# Shaping a nanobody against an anti-sigma factor antagonist

The target is an anti-sigma factor antagonist from Actinomycetota.

Target sequence: MDLRLDVSEQDGWSVLQVGGEIDVATAPRLREQLLKLVNDQRYSIVVDLEAVDFIDSTGLGVLIGARKRVRLHDGDVKLICTEPRIVKVFEITGLDQVFQIHPSLDDAVAG

Starting nanobody, numbered sequentially along the chain: QVQLVESGGGLVQAGGSLRLSCVVSGSFFIFSDLGWYRQAPGKQRELVAAINLHGGTNYVDSVKGRFTISKDNAKKTVYLQMNSLKPEDTADYFCNLKDAIWGDENVWGQGTQVTVSS

This is the structural model for those sequences.
């Protein structure tokens, strides 16, 4: 149950790299890190999902709640994801119409 | 805004059945824990049945084997199938939605009355 989280910065965006599986057991750690960014007034967030093997409805709900919070401050949560299986999860739920999903960090921050 | 609208209540004889429906709008239904509660006159509101975002269910002992909670994600609807109804099931029945992940929402419907005659 090892969820890997790493935070960096690029071009004014906070970049959260996520690895492993995002499910009911690990999602609280992801939520905590995103809340920490919001509490530090970092409202431009990129979540890098390239190393994510699995994401369920709990994980999707974490991302939605984080975006809801930064949108109150005219910010956004952008995603990096190229794996078709993971992108499909967003498409099936219609969340590809909520989130900008980019193929790379450079594309995400070029904005 | 999140809105919950219950339906399906009414007057029924003991031993009969009713199916309650609660239609949810204005939320991402799939991220929510949902429940049915009831309140008889002069009593506190009590949990009847709950279904979590993963589909796990929980029931108060007095309704186990008689009531079934279920949901339809496509219709954003939660149901309570009530069989073998008893006069003590008479109450206002309320749908509840809670955000399971962030705790942001705790929304109630207006209620639907169930009256079970002997």
């Amino acid at each position: 149950m090892d969820l890997r989280l790493d935070v960096s910065e690029q071009d004014g965006w906070s970049v959260l790299q996520v690895g492993g599986e995002i499910d009911v057991a690990t999602a609280p750690r992801l939520r905590e890190q995103l809340l920490k960014l919001v509490n530090d007034q970092r409202y431009s967030i990129v979540v890098d999902l390239e190393a994510v093997d699995f994401i369920d409805s709990t994980g999707l709900g974490v991302l939605i709640g984080a975006r809801k919070r930064v949108r109150l401050h005219d910010g956004d949560v952008k995603l990096i994801c190229t794996e078709p299986r993971i992108v499909k999860v967003f498409e099936i739920t219609g969340l590809d119409q909520v989130f900008q999903i980019h193929p790379s960090l450079d594309d995400a921050v070029a904005g | 805004q999140v809105q919950l609208v219950e339906s399906g209540g009414g007057l029924v004889q003991a031993g009969g059945s009713l199916r309650l429906s609660c239609v949810v709008s204005g939320s991402f239904f799939i991220f929510s824990d949902l429940g049915w509660y009831r309140q008889a006159p002069g009593k506190q509101r009590e949990l009847v049945a709950a279904i979590n975002l993963h589909g796990g269910t929980n029931y108060v002992d007095s309704v186990k084997g008689r009531f079934t909670i279920s949901k339809d994600n496509a219709k954003k609807t939660v149901y309570l199938q009530m069989n073998s109804l008893k006069p003590e099931d008479t109450a206002d029945y309320f749908c509840n939605l809670k955000d399971a992940i962030w705790g942001d929402e705790n929304v109630w419907g207006q209620g639907t009355q169930v009256t079970v005659s002997s």

Every structure and outcome here is a computed prediction, and none has been confirmed by experiment.

## 1. D104W

With D104W in CDR3, the variant underperforms the starting design in silico. A small acidic side chain becomes a bulky aromatic one, but neither design docks reliably, so contacts cannot explain the decline. The starting design remains the parent.

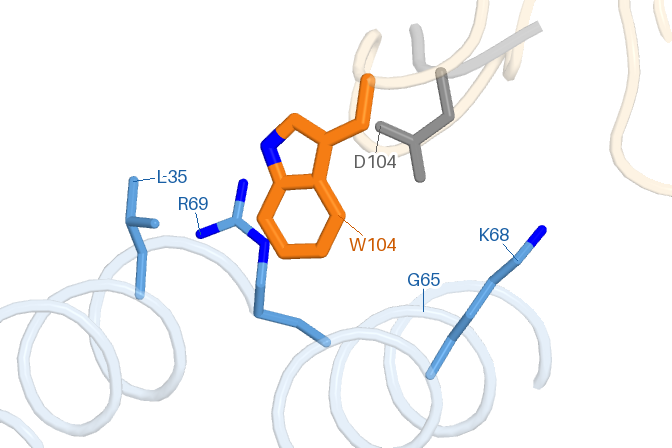
D104W near target Leu35, Gly65, Lys68 and Arg69, with the old side chain gray, the new one orange and target residues blue. The close-ups each come from a single predicted structure, whose polar contacts are dashed; only those that persist from model to model count as bonds in the text.

## 2. F28E/W102V

The modelled interface deteriorates with F28E/W102V. The swaps strip aromatic rings from both CDR1 and CDR3. No dependable placement exists before or after, and the two effects cannot be separated. Both swaps are dropped.

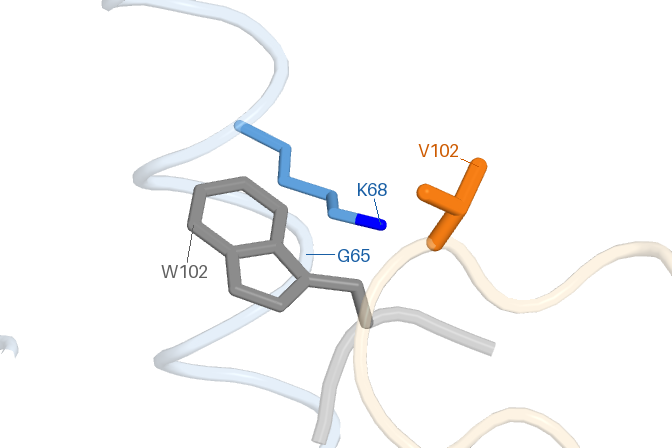
W102V near target Gly65 and Lys68, with the old binder overlaid on the new pose.

## 3. L34M

L34M leaves the modelled interface essentially unchanged. This CDR1 swap trades one hydrophobic side chain for another of similar size, and docking stays uncertain. The parent keeps Leu34.

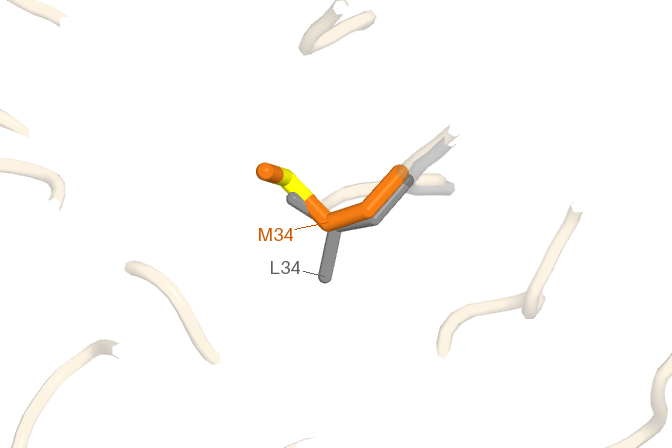
L34M, with no target residue close enough to draw.

## 4. L53N

L53N, in CDR2, underperforms in silico. A polar amide replaces a hydrophobic side chain, but with neither design placed convincingly, the structural cause is unknown. Leu53 stays.

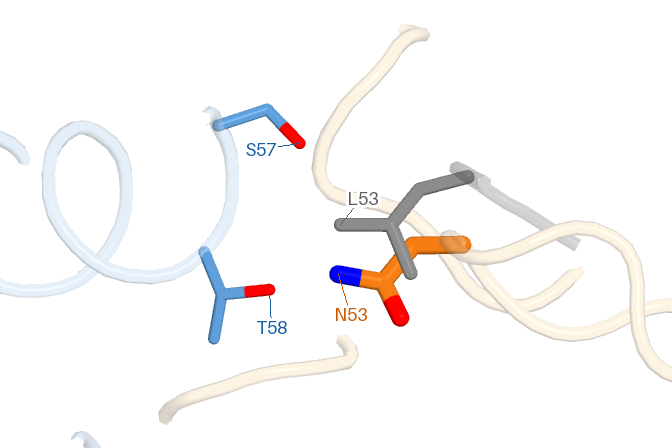
L53N beside target Ser57 and Thr58.

## 5. F31T/H54V

F31T/H54V improves the modelled interface and becomes the parent. The nanobody now settles into a credible pose on a largely helical surface. Its Thr31 in CDR1 rests against target Ile64, while its Val54 in CDR2 meets target Ser57 and Thr93.

Both new side chains are smaller and beta-branched, which may let the loops approach the helices more closely. This step alone cannot credit either swap.

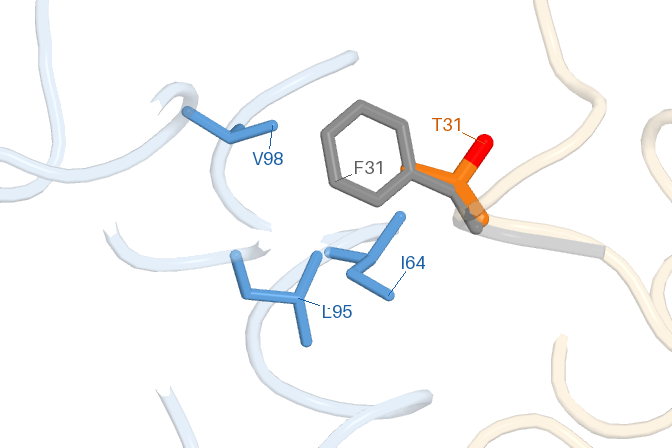
F31T near target Ile64, Leu95 and Val98, with the old binder overlaid on the new pose.

## 6. I30A/T31I

Against the new parent, I30A/T31I underperforms in silico and is discarded. Binder Ile30 lies against target Gly94, whereas Ala30 only grazes target Ser57. Binder Ile31 reaches beyond target Ile64 to Ser57, Leu60 and Gly61.

The pose shifts, bringing binder Phe28 onto target Ile64 and giving binder Ile101 a backbone hydrogen bond to target Arg31. In CDR2, however, Asn52 and Leu53 lose their hold on target Ser57, and Leu53 also leaves target Leu60. These losses may outweigh the gains.

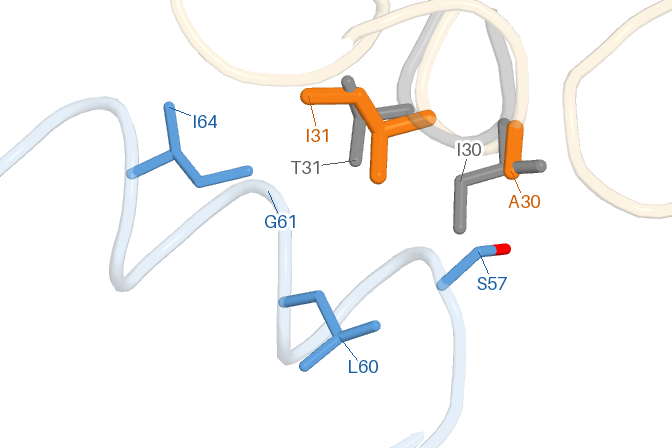
I30A/T31I near target Ser57, Leu60, Gly61 and Ile64, with the old binder overlaid on the new pose.

## 7. W102S

W102S makes the modelled interface deteriorate sharply. In the parent, Trp102 spreads across target Arg31, Leu35, Val62, Gly65, Ala66 and Arg69, and hydrogen bonds to the backbone of Gly61 and Val62. With serine, reliable docking disappears.

Glycines leave a helix's backbone exposed, which probably suits a flat indole carrying a hydrogen bond donor. Trp102 is retained.

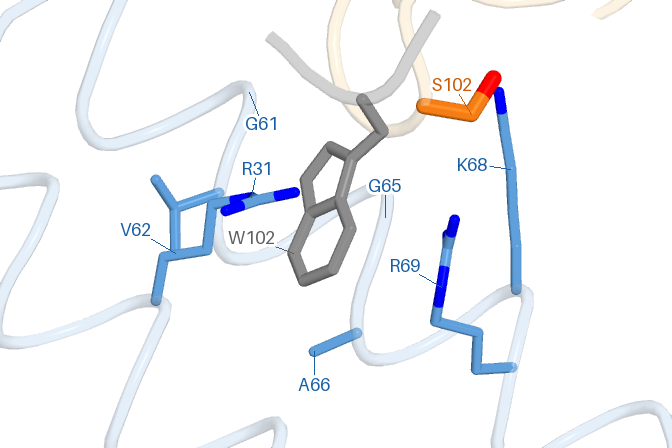
W102S overlaid on the parent's pose, near target Arg31, Gly61, Val62, Gly65 and Arg69.

## 8. I101L

I101L underperforms by a wide margin in silico. The parent's Ile101, in CDR3, fits against target Thr58, Gly61 and Val62, but the leucine variant finds no convincing placement. Since the two side chains are isomers, shape is the likely issue: this site may prefer branching close to the backbone. The parent stands.

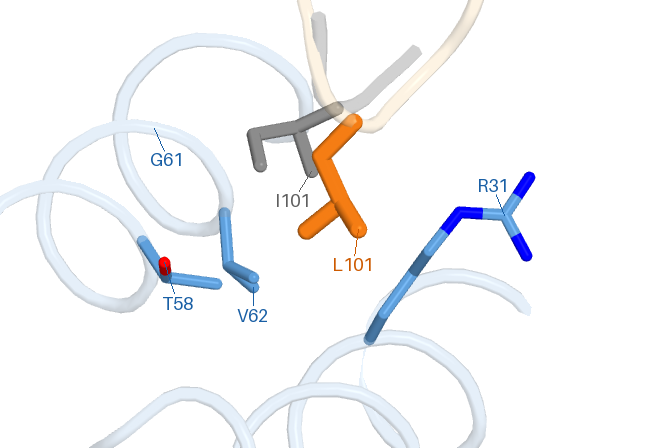
I101L beside target Arg31, Thr58, Gly61 and Val62.

## 9. L53Y/E105I

Under L53Y/E105I, the modelled interface deteriorates severely. The parent's Leu53 touches target Leu60 and makes a backbone hydrogen bond to target Ser57, while its Glu105 forms a salt bridge with target Lys68. The variant has no trustworthy pose. Added bulk, lost charge or both could be responsible, and neither swap is kept.

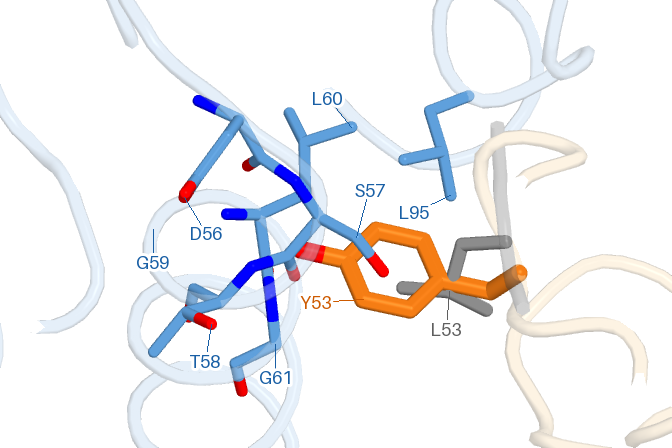
L53Y overlaid on the parent's pose, near target Ser57, Leu60 and Leu95.

## 10. F28Y/W102Y

F28Y/W102Y greatly underperforms in silico and is set aside. The parent's Phe28 leans on target Lys68, and its Trp102 covers the helix around target Gly65. Although both positions stay aromatic, docking becomes uncertain. Tyrosine may fail to reproduce the indole's shape and hydrogen bonding, though F28Y could also contribute.

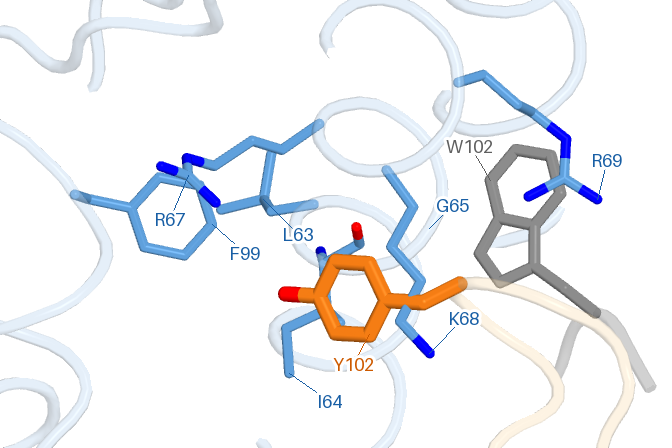
W102Y overlaid on the parent's pose, near target Ile64, Gly65, Lys68 and Arg69.

## 11. T31R

A steep deterioration of the modelled interface follows T31R. Binder Thr31 sits against target Ile64, and with arginine the nanobody loses its defined placement. A long, charged side chain plausibly fits poorly beside this hydrophobic residue. Thr31 stays.

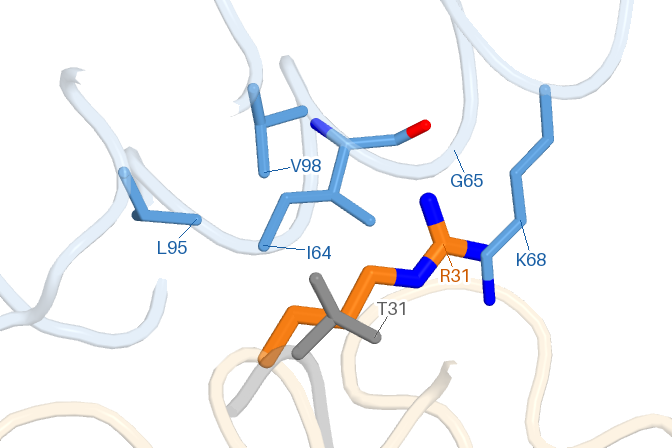
T31R overlaid on the parent's pose, near target Ile64, Lys68, Leu95 and Val98.

## 12. F28D

F28D underperforms the parent in silico. Binder Phe28 lies along target Lys68, so aspartate might seem suited to a salt bridge, yet Asp28 makes no consistent contact. Binder Asn52 and Leu53 also lose their links to target Ser57. The ring, which is retained, may help by covering the lysine's hydrocarbon stem.

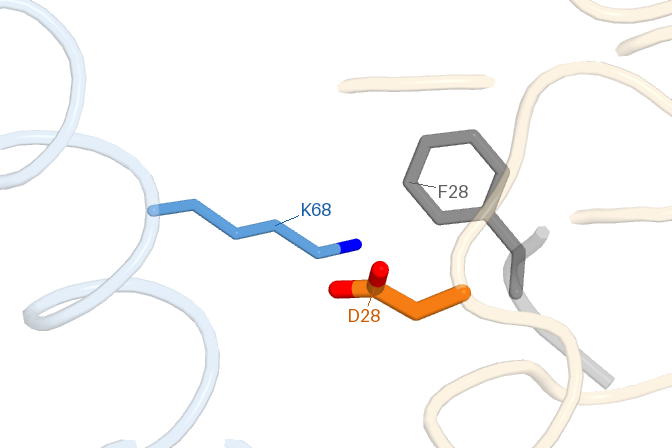
F28D beside target Lys68.

## 13. V54H/I101V

V54H/I101V outperforms the parent in silico and replaces it. Binder His54 hydrogen bonds to target Thr58, in place of valine's contacts with Ser57 and Thr93. Binder Val101, still beta-branched, keeps isoleucine's partners: target Thr58, Gly61 and Val62.

The pose moves, and binder Phe28 gains the hydrophobic target residues Ile64, Leu95 and Val98. Meanwhile, binder Thr31 leaves target Ile64, and binder Asn52 and Leu53 lose their links to target Ser57. This comparison cannot say which swap helps.

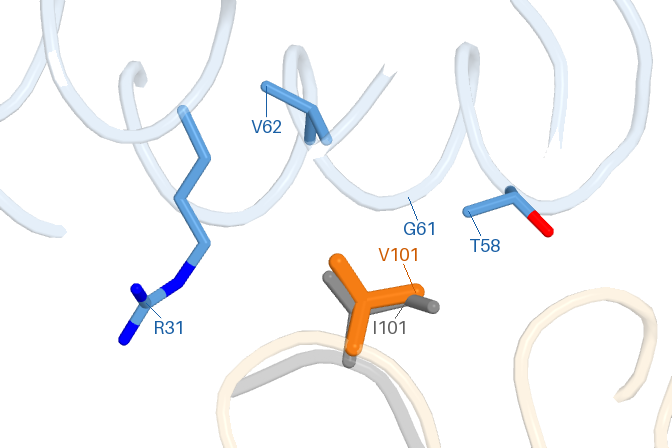
I101V beside target Arg31, Thr58, Gly61 and Val62.

## 14. T31W

With T31W, the modelled interface deteriorates markedly. Thr31 in this parent sits against target Gly61, and the tryptophan variant no longer docks reliably. As with arginine, the side chain is probably too large, and the parent is unchanged.

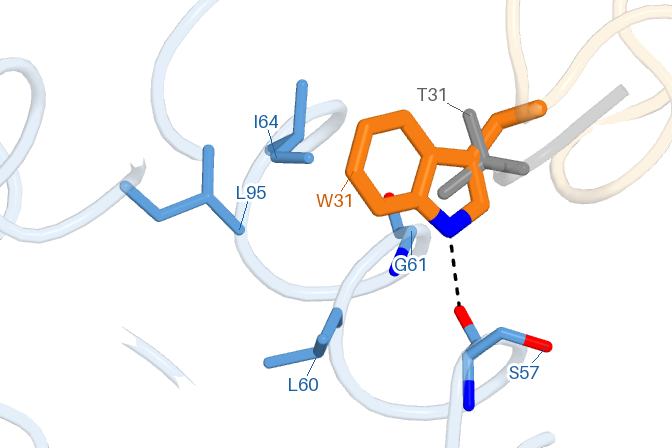
T31W near target Ser57, Leu60, Gly61, Ile64 and Leu95.

## 15. I30L/N52T

I30L/N52T underperforms heavily in silico and is dropped. Binder Leu30 touches target Thr93 just as Ile30 does, and neither residue at binder position 52 makes a stable contact. Binder Phe28 does lose target Leu95 and Val98, but the contacts at the swapped positions do not explain so large a decline.

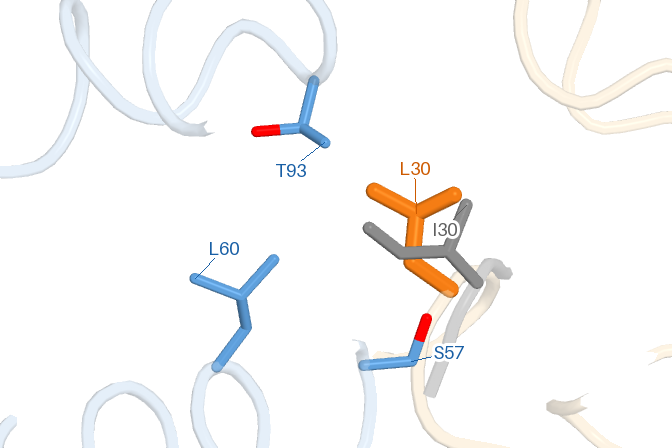
I30L beside target Ser57, Leu60 and Thr93.

## 16. H54V

The modelled interface improves with H54V, which is carried forward. Binder position 54 gives up its hydrogen bond to target Thr58 and again nestles against Ser57 and Thr93. As the pose shifts, binder Thr31 regains target Ile64, binder Asn52 regains target Ser57, and binder Phe28 leaves the hydrophobic patch for target Lys68.

This single swap favors valine over histidine, perhaps for its compact fit. The design also differs from that of step 5 only by I101V, which points to that swap as the useful part of step 13.

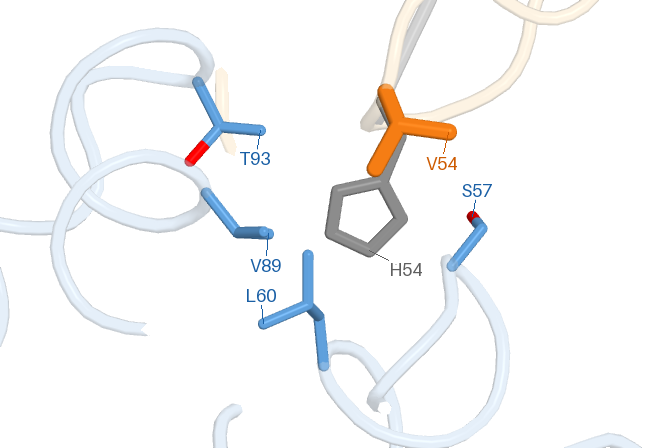
H54V near target Ser57, Leu60, Val89 and Thr93, with the old binder overlaid on the new pose.

## 17. I30L/T31W

In silico, I30L/T31W underperforms drastically, so the parent stands. Binder position 30 trades contact with target Gly94 for a backbone hydrogen bond to Ser57. Binder Trp31 extends beyond target Ile64 to Ser57, Leu60, Gly61 and Leu95.

In the shifted pose, binder Val101 gains a backbone hydrogen bond to target Arg31. However, binder Phe28 leaves target Lys68, and binder Asn52 and Leu53 lose their links to target Ser57. As in step 6, bulk in CDR1 may displace CDR2.

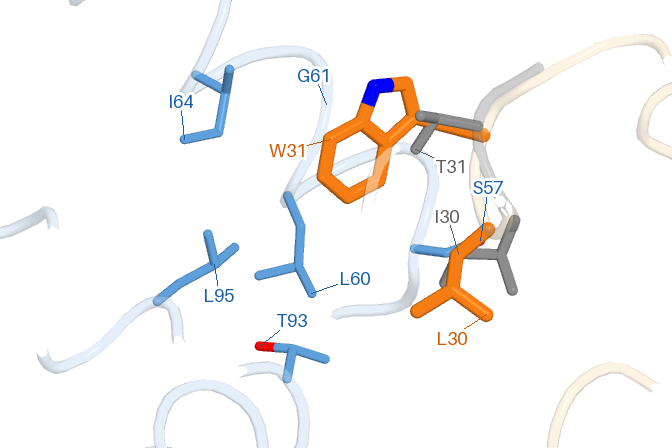
I30L/T31W near target Ser57, Leu60, Ile64 and Leu95, with the old binder overlaid on the new pose.

## What this target wants

The best design comes from step 16 and carries F31T/H54V/I101V. It far outperforms the start in silico, although its predicted interface is only moderately confident.

Final sequence: QVQLVESGGGLVQAGGSLRLSCVVSGSFFITSDLGWYRQAPGKQRELVAAINLVGGTNYVDSVKGRFTISKDNAKKTVYLQMNSLKPEDTADYFCNLKDAVWGDENVWGQGTQVTVSS

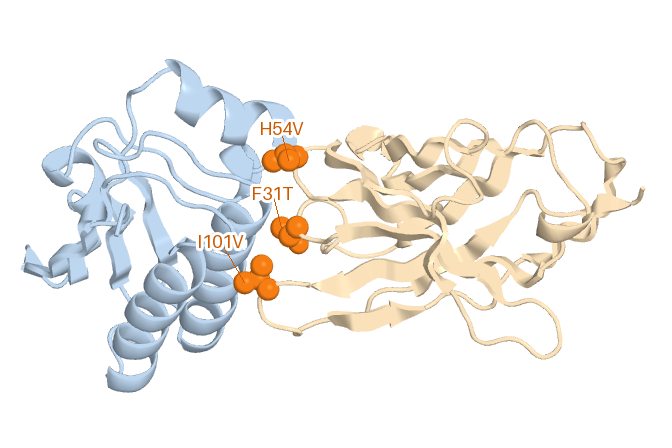
The whole final complex, with the target pale blue, the binder pale orange and the F31T/H54V/I101V side chains as orange spheres.

The predictions favor a CDR3 that lays Trp102 over the target helix around Gly61, Val62 and Gly65, with a small beta-branched Val101 beside it. Acidic residues complete this loop: binder Asp99 and Glu105 pair with target Lys68, and binder Asp104 with target Arg69, though no step isolates these salt bridges in a reliable pose.

In CDR1, the preferred arrangement has aromatic Phe28 against target Lys68, Ile30 against target Gly94 and compact Thr31 against target Ile64. In CDR2, Asn52, Leu53 and Val54 gather around target Ser57, with the two aliphatic side chains reaching target Leu60 and Thr93.

The predictions disfavor bulk at binder position 31, aspartate at 28, leucine at 101 and loss of the indole at 102. They also caution against assuming that a conservative swap is harmless, or that extra contacts in one loop will repay those lost in another.